# Designing a minibinder against TsaE

The target is the bacterial tRNA threonylcarbamoyladenosine biosynthesis protein TsaE.

Target sequence: MNMIEKNENKINKIVINSKEAMADLGAKISKILEKGDVLLLIGDLGSGKTTFVKGIVGTAFSPSFTLLNKYDFKDTRIYHLDFYRLEKPDFDLFMELEEVEDEIIIVEWPKFDLPIFKNATVLEFVLKDGYREILVRGEKASEYCSILNKS

Starting binder sequence: DRRRLLLKARKEASFLFRFLVANSSSPKAGEYVAFAKEFVREKFKEFSPDMREAFIKEFKKLLDELLQ

Predicted complex (target, then binder):
């Protein structure tokens, strides 16, 4: 099963050459996001995570200081979180997230494993020399790869 | 109402148990147990005896299920 994570399986890897292209991928994902979806964004600073989210919601502010931003989205809302500054578990916040059933959860820097992440879709943003890659796995990986590979 | 508070106490026990299990392979697992212990101590100051019992009972139930 290592072939899904290797270069021979291109369905799970998307190459991005600009910030505009990264935001465009976010806009494509916005078309298939549904109530109850959990999306995890992994990657270093400057890898494109926040740019991708701006593509989803149109205008977004980084939640690195606020921890959580909420955006109206279609007939639901997006809970946009960033765990980068959390030094220890915020159990009250995590319990609140568990009660979210009909909204969308997007987490940057998911450095704590939460029960609601069991069925998440994961995007790993990898910095390369002169470009970025997104590796896709988890619950809706095939659907995400299909949408993201459309040009 | 009282039934709703007991359900909340059970849900909090369930979440905390599942969080600790999900993170049990972390190099920081010991720290997470310590943080969870502190969290429970603060919550129990606010809980009625019935809520404490519901919390403990739920945690014990989940432990029994894990060991099967």
């Amino acid at each position: 099963m290592n072939m899904i994570e290797k270069n021979e399986n291109k369905i799970n890897k998307i190459v991005i050459n600009s910030k505009e292209a990264m935001a465009d991928l976010g806009a494509k994902i916005s078309k298939i996001l549904e109530k109850g979806d959990v999306l995890l964004l992994i990657g270093d600073l400057g890898s494109g995570k926040t740019t991708f989210v701006k593509g989803i919601v149109g205008t977004a502010f980084s939640p690195s200081f606020t921890l959580l931003n909420k955006y109206d989205f279609k007939d639901t809302r997006i809970y946009h979180l960033d765990f980068y500054r959390l030094e220890k578990p915020d159990f009250d916040l995590f319990m609140e997230l568990e009660e979210v059933e009909d909204e969308i959860i997007i987490v940057e820097w998911p450095k704590f494993d939460l029960p609601i992440f069991k069925n998440a879709t994961v995007l790993e943003f990898v910095l390369k020399d002169g470009y970025r890659e997104i590796l896709v796995r988890g619950e809706k990986a095939s659907e995400y790869c299909s949408i993201l590979n459309k040009s | 109402d009282r039934r709703r508070l007991l359900l909340k106490a059970r849900k909090e026990a369930s979440f905390l148990f599942r969080f600790l299990v999900a993170n049990s392979s972390s190099p920081k697992a010991g720290e997470y147990v310590a943080f969870a212990k502190e969290f429970v101590r603060e919550k129990f100051k606010e809980f009625s005896p019935d809520m404490r019992e519901a919390f403990i009972k739920e945690f014990k139930k989940l432990l029994d299920e894990l060991l099967q």

Every structure here, and every gain, loss or tie, is a computed prediction rather than a measurement.

Design 1. F15M changes a phenylalanine in the binder's first helix that rests against target Phe94, Met95, Glu98 and Pro115. The modelled interaction holds steady, so the starting sequence remains the working design. Methionine gives up Pro115 and reaches target Phe91, while binder Ala36 loses Phe91 and binder Phe39 loses Met95. An aromatic ring seems unnecessary here.

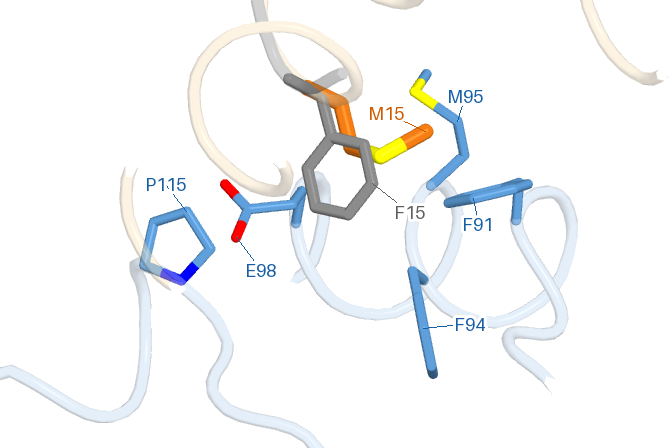
F15M beside target Phe91, Phe94, Met95, Glu98 and Pro115, with the old side chain gray, the new one orange and the target's residues blue. In every panel, a dashed line is a polar contact in that particular model; some don't hold up in repeat predictions, and the text doesn't count them.

Design 2. F35S replaces a ring in the second helix that lies against target Lys88, Pro89 and Phe91. The modelled interaction gets stronger, and Ser35 enters the working design. Serine still touches Pro89 and Phe91 but not Lys88. A small side chain may let the helix settle more comfortably against this target loop.

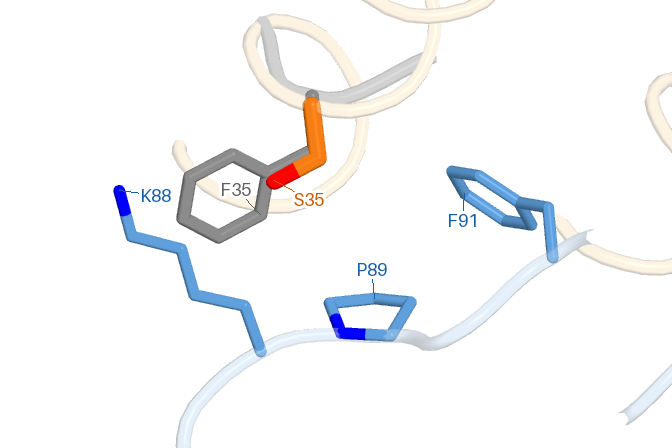
F35S with target Lys88, Pro89 and Phe91.

Design 3. N23Q and A36E come together. Binder Asn23 hydrogen-bonds to the backbone of target Asp113, and binder Ala36 sits against target Phe91. The modelled interaction becomes much weaker, and both are dropped. Gln23 keeps the hydrogen bond, Glu36 still meets Phe91, and binder Leu16 picks up target Met95. Pressing a charge against a hydrophobic ring is a plausible cost, though the pair leaves the cause unresolved.

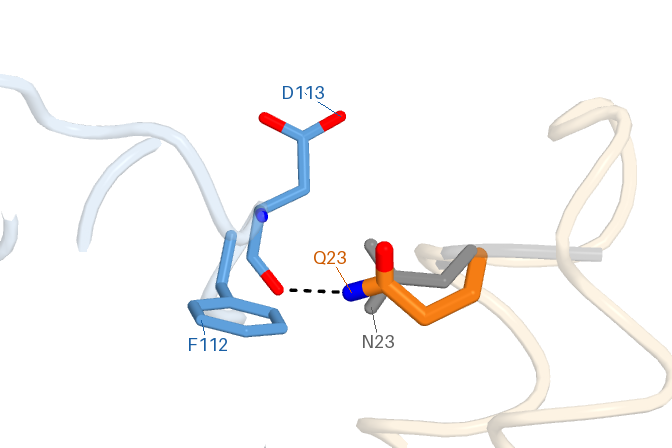
N23Q with target Phe112 and Asp113.

Design 4. K43A removes a lysine in the second helix that forms a salt bridge with target Asp92. The modelled interaction is essentially unchanged, and the working design keeps its lysine. Alanine makes no lasting target contact, while binder Leu16 gains target Met95. The bridge may be worth little because water competes for both charges.

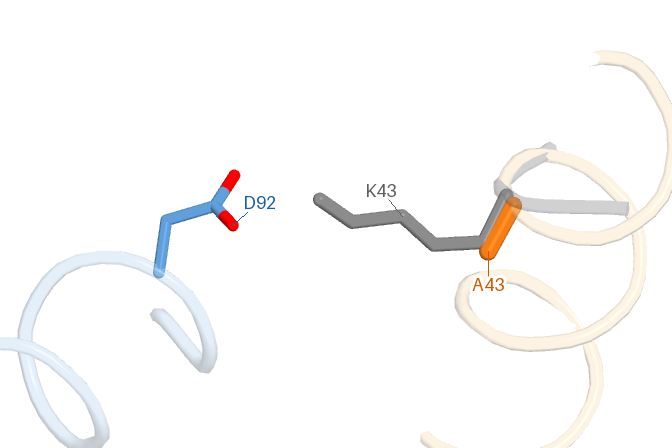
K43A with target Asp92.

Design 5. R18W swaps out an arginine in the first helix that pairs with target Glu98 and touches Pro115. Little changes in the modelled interaction, so Arg18 stays. Tryptophan finds no stable hold on the target, which suggests that this salt bridge is also dispensable.

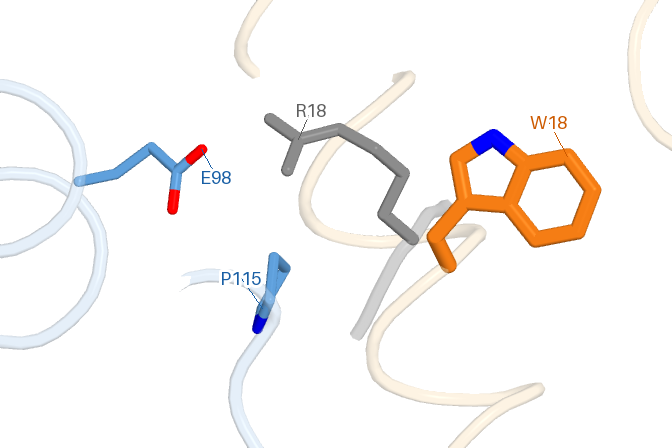
R18W with target Glu98 and Pro115.

Design 6. K11R and I56L alter the binder's first and third helices, at positions with no steady target contact. The modelled interaction stays level, and neither is kept. The new residues also stay clear of the target, and each preserves the chemistry of the old one.

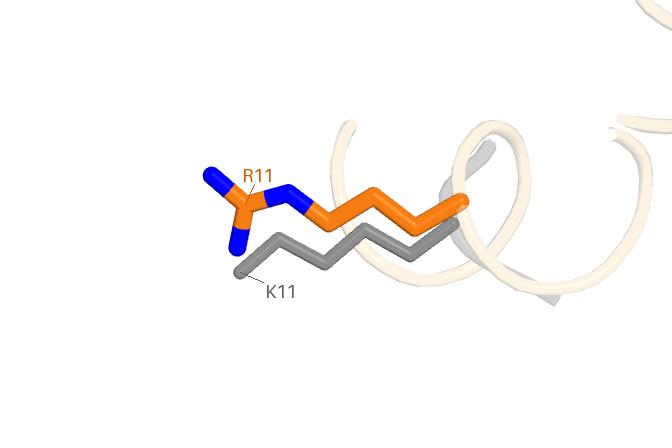
K11R, with no target residue close enough to draw.

Design 7. A36Y puts tyrosine where the binder's alanine meets target Phe91. This time the modelled interaction gets weaker, and Ala36 remains. Tyrosine still touches Phe91, and binder Phe39 gains target Asp92. With the glutamate of design 3 also appearing in a weaker design, the likely reading is that Phe91 leaves room for only a small side chain here.

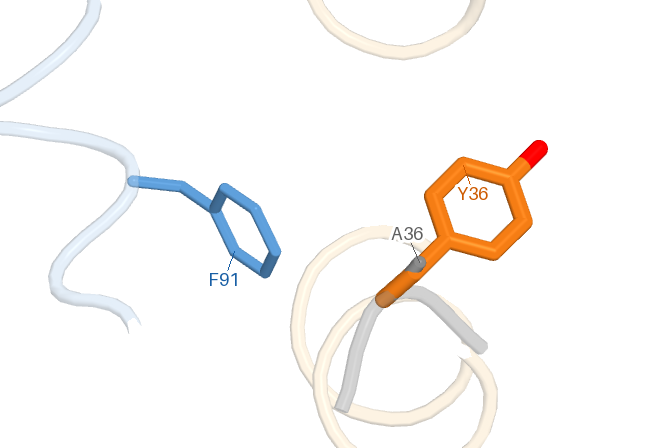
A36Y with target Phe91.

Design 8. F39I changes a ring in the second helix that lies across target Phe91 and Met95. The result is a far weaker modelled interaction, and the mutation is discarded. Isoleucine reaches only Phe91. Its shorter, branched side chain probably cannot cover this stretch of target helix as a flat ring does.

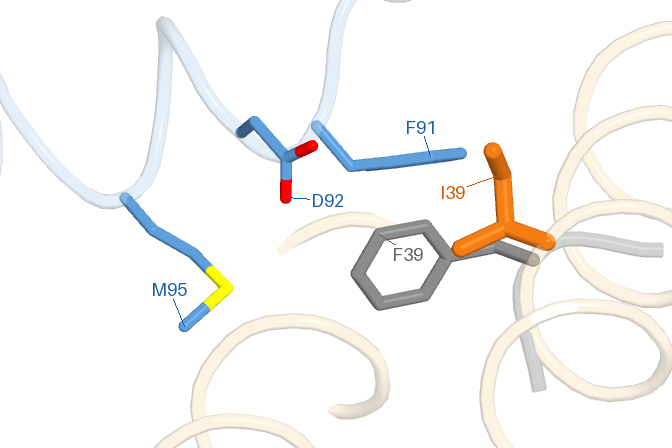
F39I with target Phe91, Asp92 and Met95.

Design 9. N23Y replaces the binder asparagine that bonds to the backbone of target Asp113. The modelled interaction comes out about even, leaving Asn23 in place. Tyrosine lies along target Asp113, Leu114 and Pro115 and bonds to the Leu114 backbone instead. Meanwhile binder Arg18 loses its salt bridge and binder Phe19 loses target Pro89 and Phe112, so gains and losses may cancel.

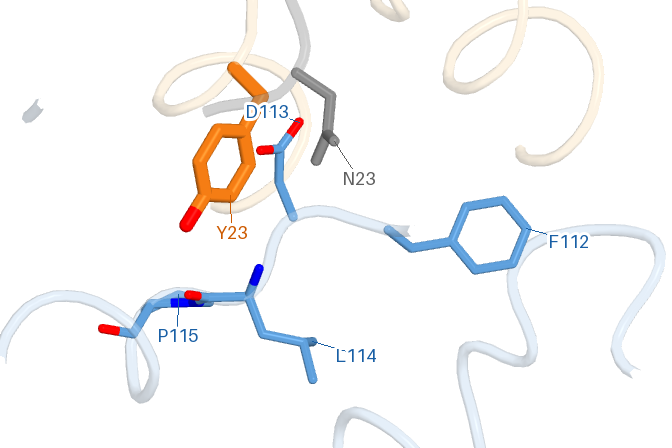
N23Y with target Phe112, Asp113, Leu114 and Pro115.

Design 10. E12A and F39Y act on the first and second helices. Binder Glu12 touches target Met95, and binder Phe39 covers target Phe91 and Met95. Together they make the modelled interaction stronger, and both join the working design. Tyr39 keeps the ring's contacts and adds a hydrogen bond to target Asp92, while Ala12 only grazes Met95. The new bond could help, as could removing a negative charge near an acidic target helix, but the two effects cannot be separated.

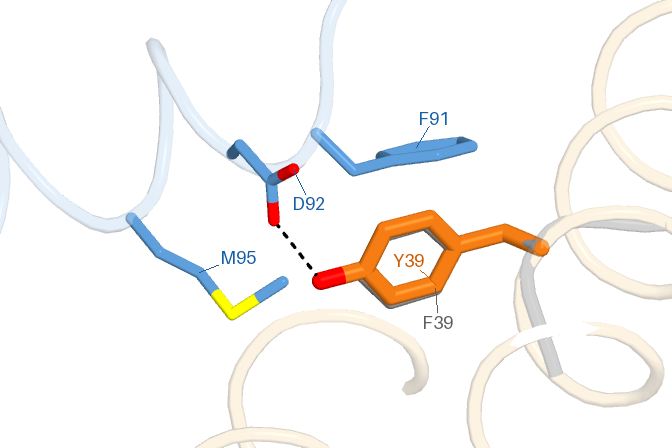
F39Y with target Phe91, Asp92 and Met95.

Design 11. L5Q makes a polar substitution early in the first helix, where leucine has no lasting target contact. The modelled interaction barely moves, and Leu5 stays. Glutamine does not engage the target either, which fits a position outside the interface.

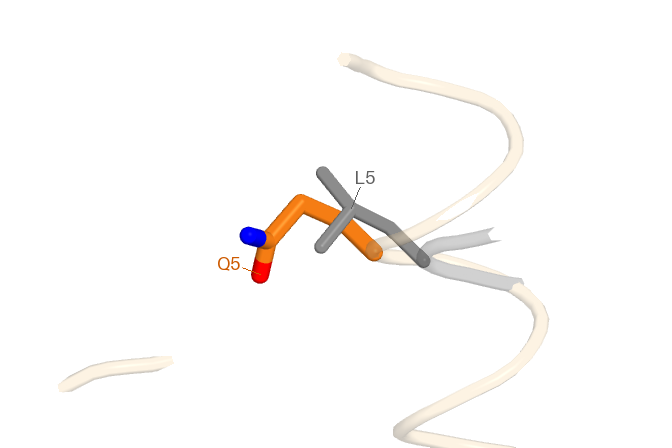
L5Q, with no target residue close enough to draw.

Design 12. K8L replaces a lysine one turn further along, also without a steady target contact. The modelled interaction is about the same, so the lysine is retained. Leucine finds no partner on the target, and its extra hydrophobicity apparently goes unused.

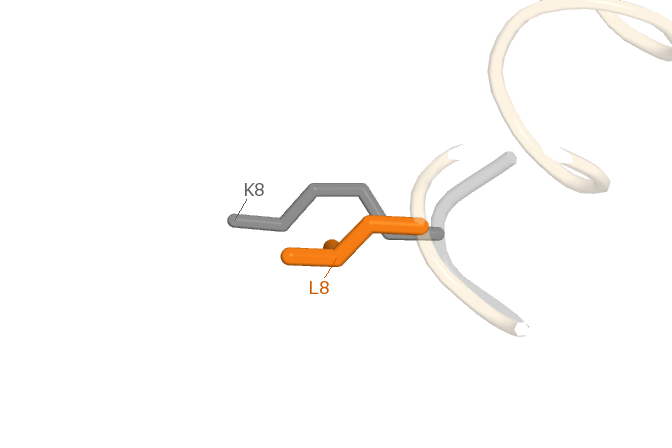
K8L, with no target residue close enough to draw.

Design 13. F15T changes the binder ring that rests on target Phe94, Met95, Glu98 and Pro115. The modelled interaction grows stronger, and Thr15 is carried forward. Threonine touches only Phe94 and Met95, and binder Lys11 now reaches Met95 too. The binder loses Arg18's bridge to Glu98, Ser35's contact with Phe91 and Tyr39's with Met95. The contacts alone do not explain the gain, but a compact residue may let the first helix sit better than phenylalanine or methionine does.

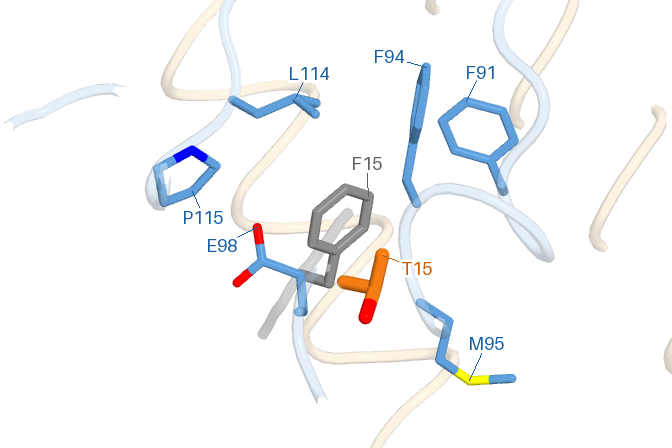
F15T with target Phe91, Phe94, Met95, Glu98, Leu114 and Pro115.

Design 14. T15M and R18Y both fall in the first helix, where Thr15 touches target Phe94 and Met95 and Arg18 now only brushes target Pro115. The modelled interaction weakens, and neither is adopted. Met15 adds target Phe91, Tyr18 settles on Pro115, and binder Ala12 meets Met95. However, binder Lys11 loses a salt bridge to target Glu99, and binder Tyr39 loses its bond to Asp92. Either bulky newcomer could be shifting the fit.

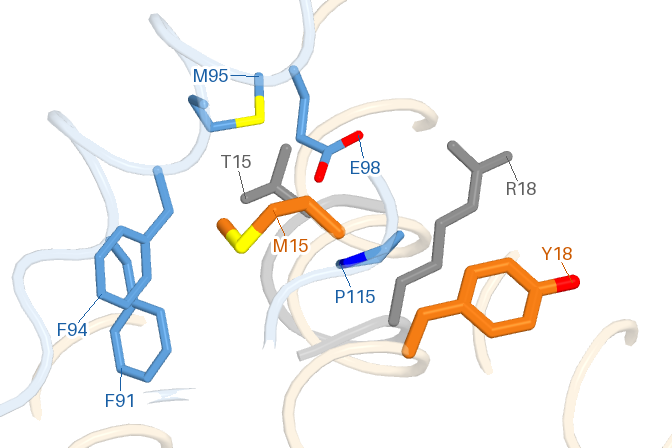
T15M and R18Y with target Phe91, Phe94, Met95, Glu98 and Pro115.

Design 15. F19V and Y39I replace an aromatic residue in each of the first two helices. Binder Phe19 nestles among target Pro89, Phe91, Phe94, Phe112 and Leu114, while binder Tyr39 touches Phe91 and bonds to Asp92. The modelled interaction is much weaker, and both rings stay. Valine misses Phe112 and Leu114, isoleucine keeps only Phe91, and contacts shift along the first helix. Isoleucine at 39 was already costly in design 8, so valine's share is uncertain.

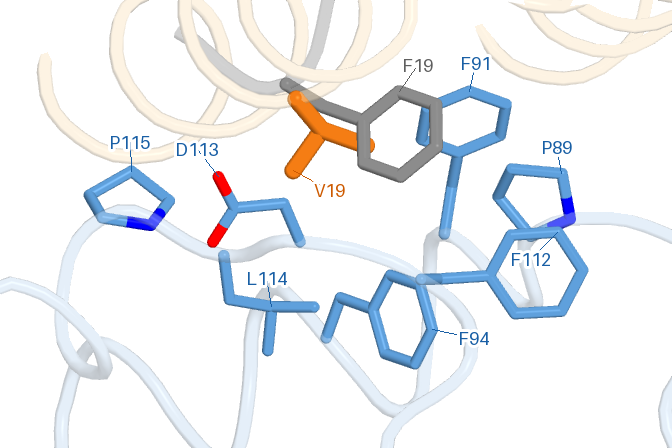
F19V with target Pro89, Phe91, Phe94, Phe112, Asp113, Leu114 and Pro115.

Design 16. T15M alone replaces the binder threonine that touches target Phe94 and Met95. A weaker modelled interaction follows, and the working design keeps Thr15. Methionine adds Phe91, binder Arg18 regains Glu98 and Pro115, and binder Ser35 regains Phe91. Extra contacts evidently do not guarantee a better fit. The result agrees with designs 1 and 13 in suggesting that position 15 prefers less bulk.

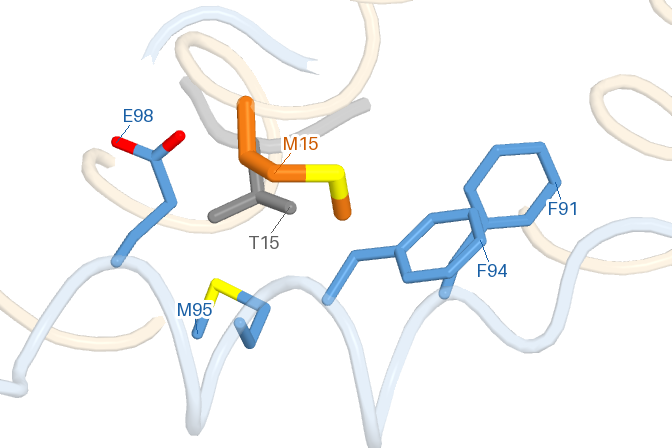
T15M with target Phe91, Phe94, Met95 and Glu98.

Design 17. R41A trims an arginine in the second helix that has no steady target contact. There is no real change in the modelled interaction, and Arg41 is kept. Alanine is equally uninvolved, so this position probably matters little to the interface.

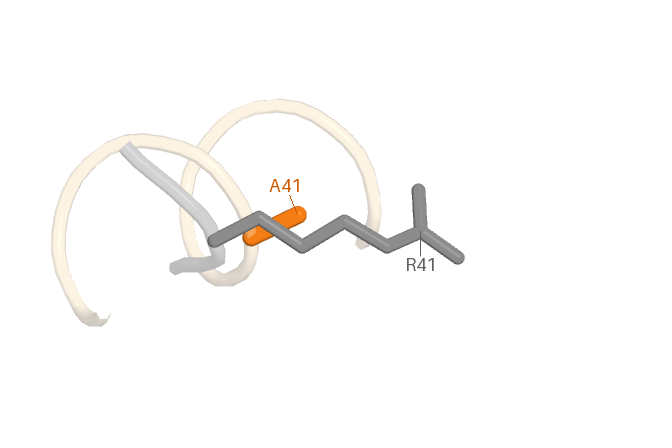
R41A, with no target residue close enough to draw.

Design 18. F19L changes the binder ring surrounded by target Pro89, Phe91, Phe94, Phe112 and Leu114. The modelled interaction gets far weaker, and Phe19 stays. Leucine loses Pro89 and Phe112 and touches Met95 and Pro115 instead. Among other shifts, binder Thr15 loses Phe94 and binder Tyr39 loses its bond to Asp92. Like valine, leucine probably lacks the size and flat shape to fill this hydrophobic pocket.

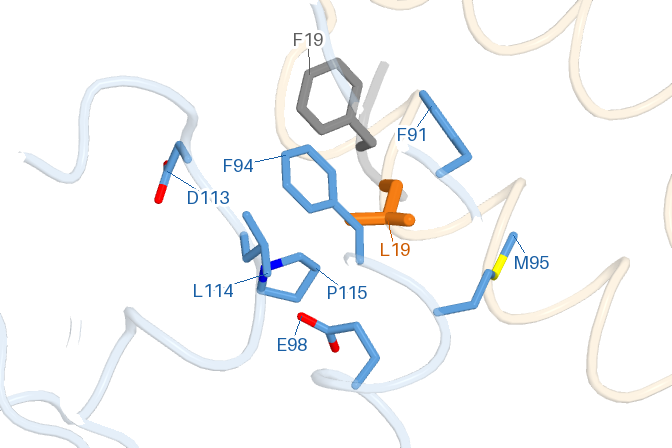
F19L with target Phe91, Phe94, Met95, Glu98, Asp113, Leu114 and Pro115.

The best overall is design 13, which carries E12A, F15T, F35S and F39Y. Its modelled interaction is much stronger than the starting binder's, and its interface is predicted with confidence.

Final binder sequence: DRRRLLLKARKAASTLFRFLVANSSSPKAGEYVASAKEYVREKFKEFSPDMREAFIKEFKKLLDELLQ

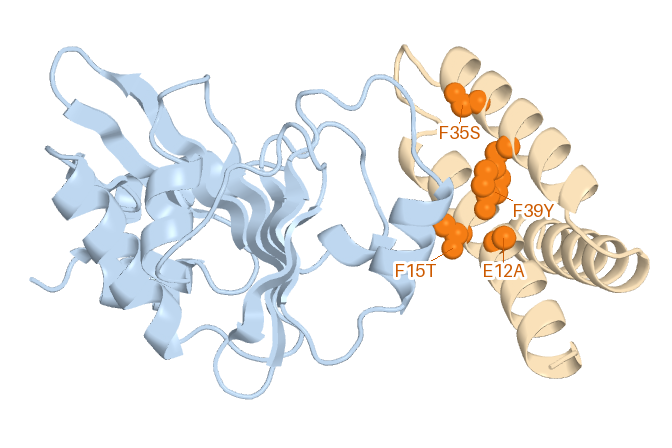
The final complex, with the target pale blue, the binder pale orange and the side chains that differ from the start as orange spheres.

For TsaE, the predictions favor a binder anchored by aromatic rings. Phenylalanine at binder position 19 fills the pocket formed by target Pro89, Phe91, Phe94, Phe112 and Leu114. A ring at 39 covers Phe91, and tyrosine there, favored together with Ala12, also bonds to target Asp92. Binder Leu16 and Tyr32 extend the hydrophobic surface and Asn23 bonds to the target's Asp113 backbone, though the first two were never varied and tyrosine does about as well at 23.

Around the anchors, the predictions favor small side chains: threonine at binder position 15 against target Phe94 and Met95, serine at 35 beside Pro89, and alanine at 36 against Phe91. The salt bridges from binder Arg18 and Lys43 appear optional, and the one from Lys11 to target Glu99 was never tested alone. The predicted things to avoid are smaller aliphatic residues at 19 or 39, bulk at 15, 35 or 36, and possibly a charge pressed against target Phe91.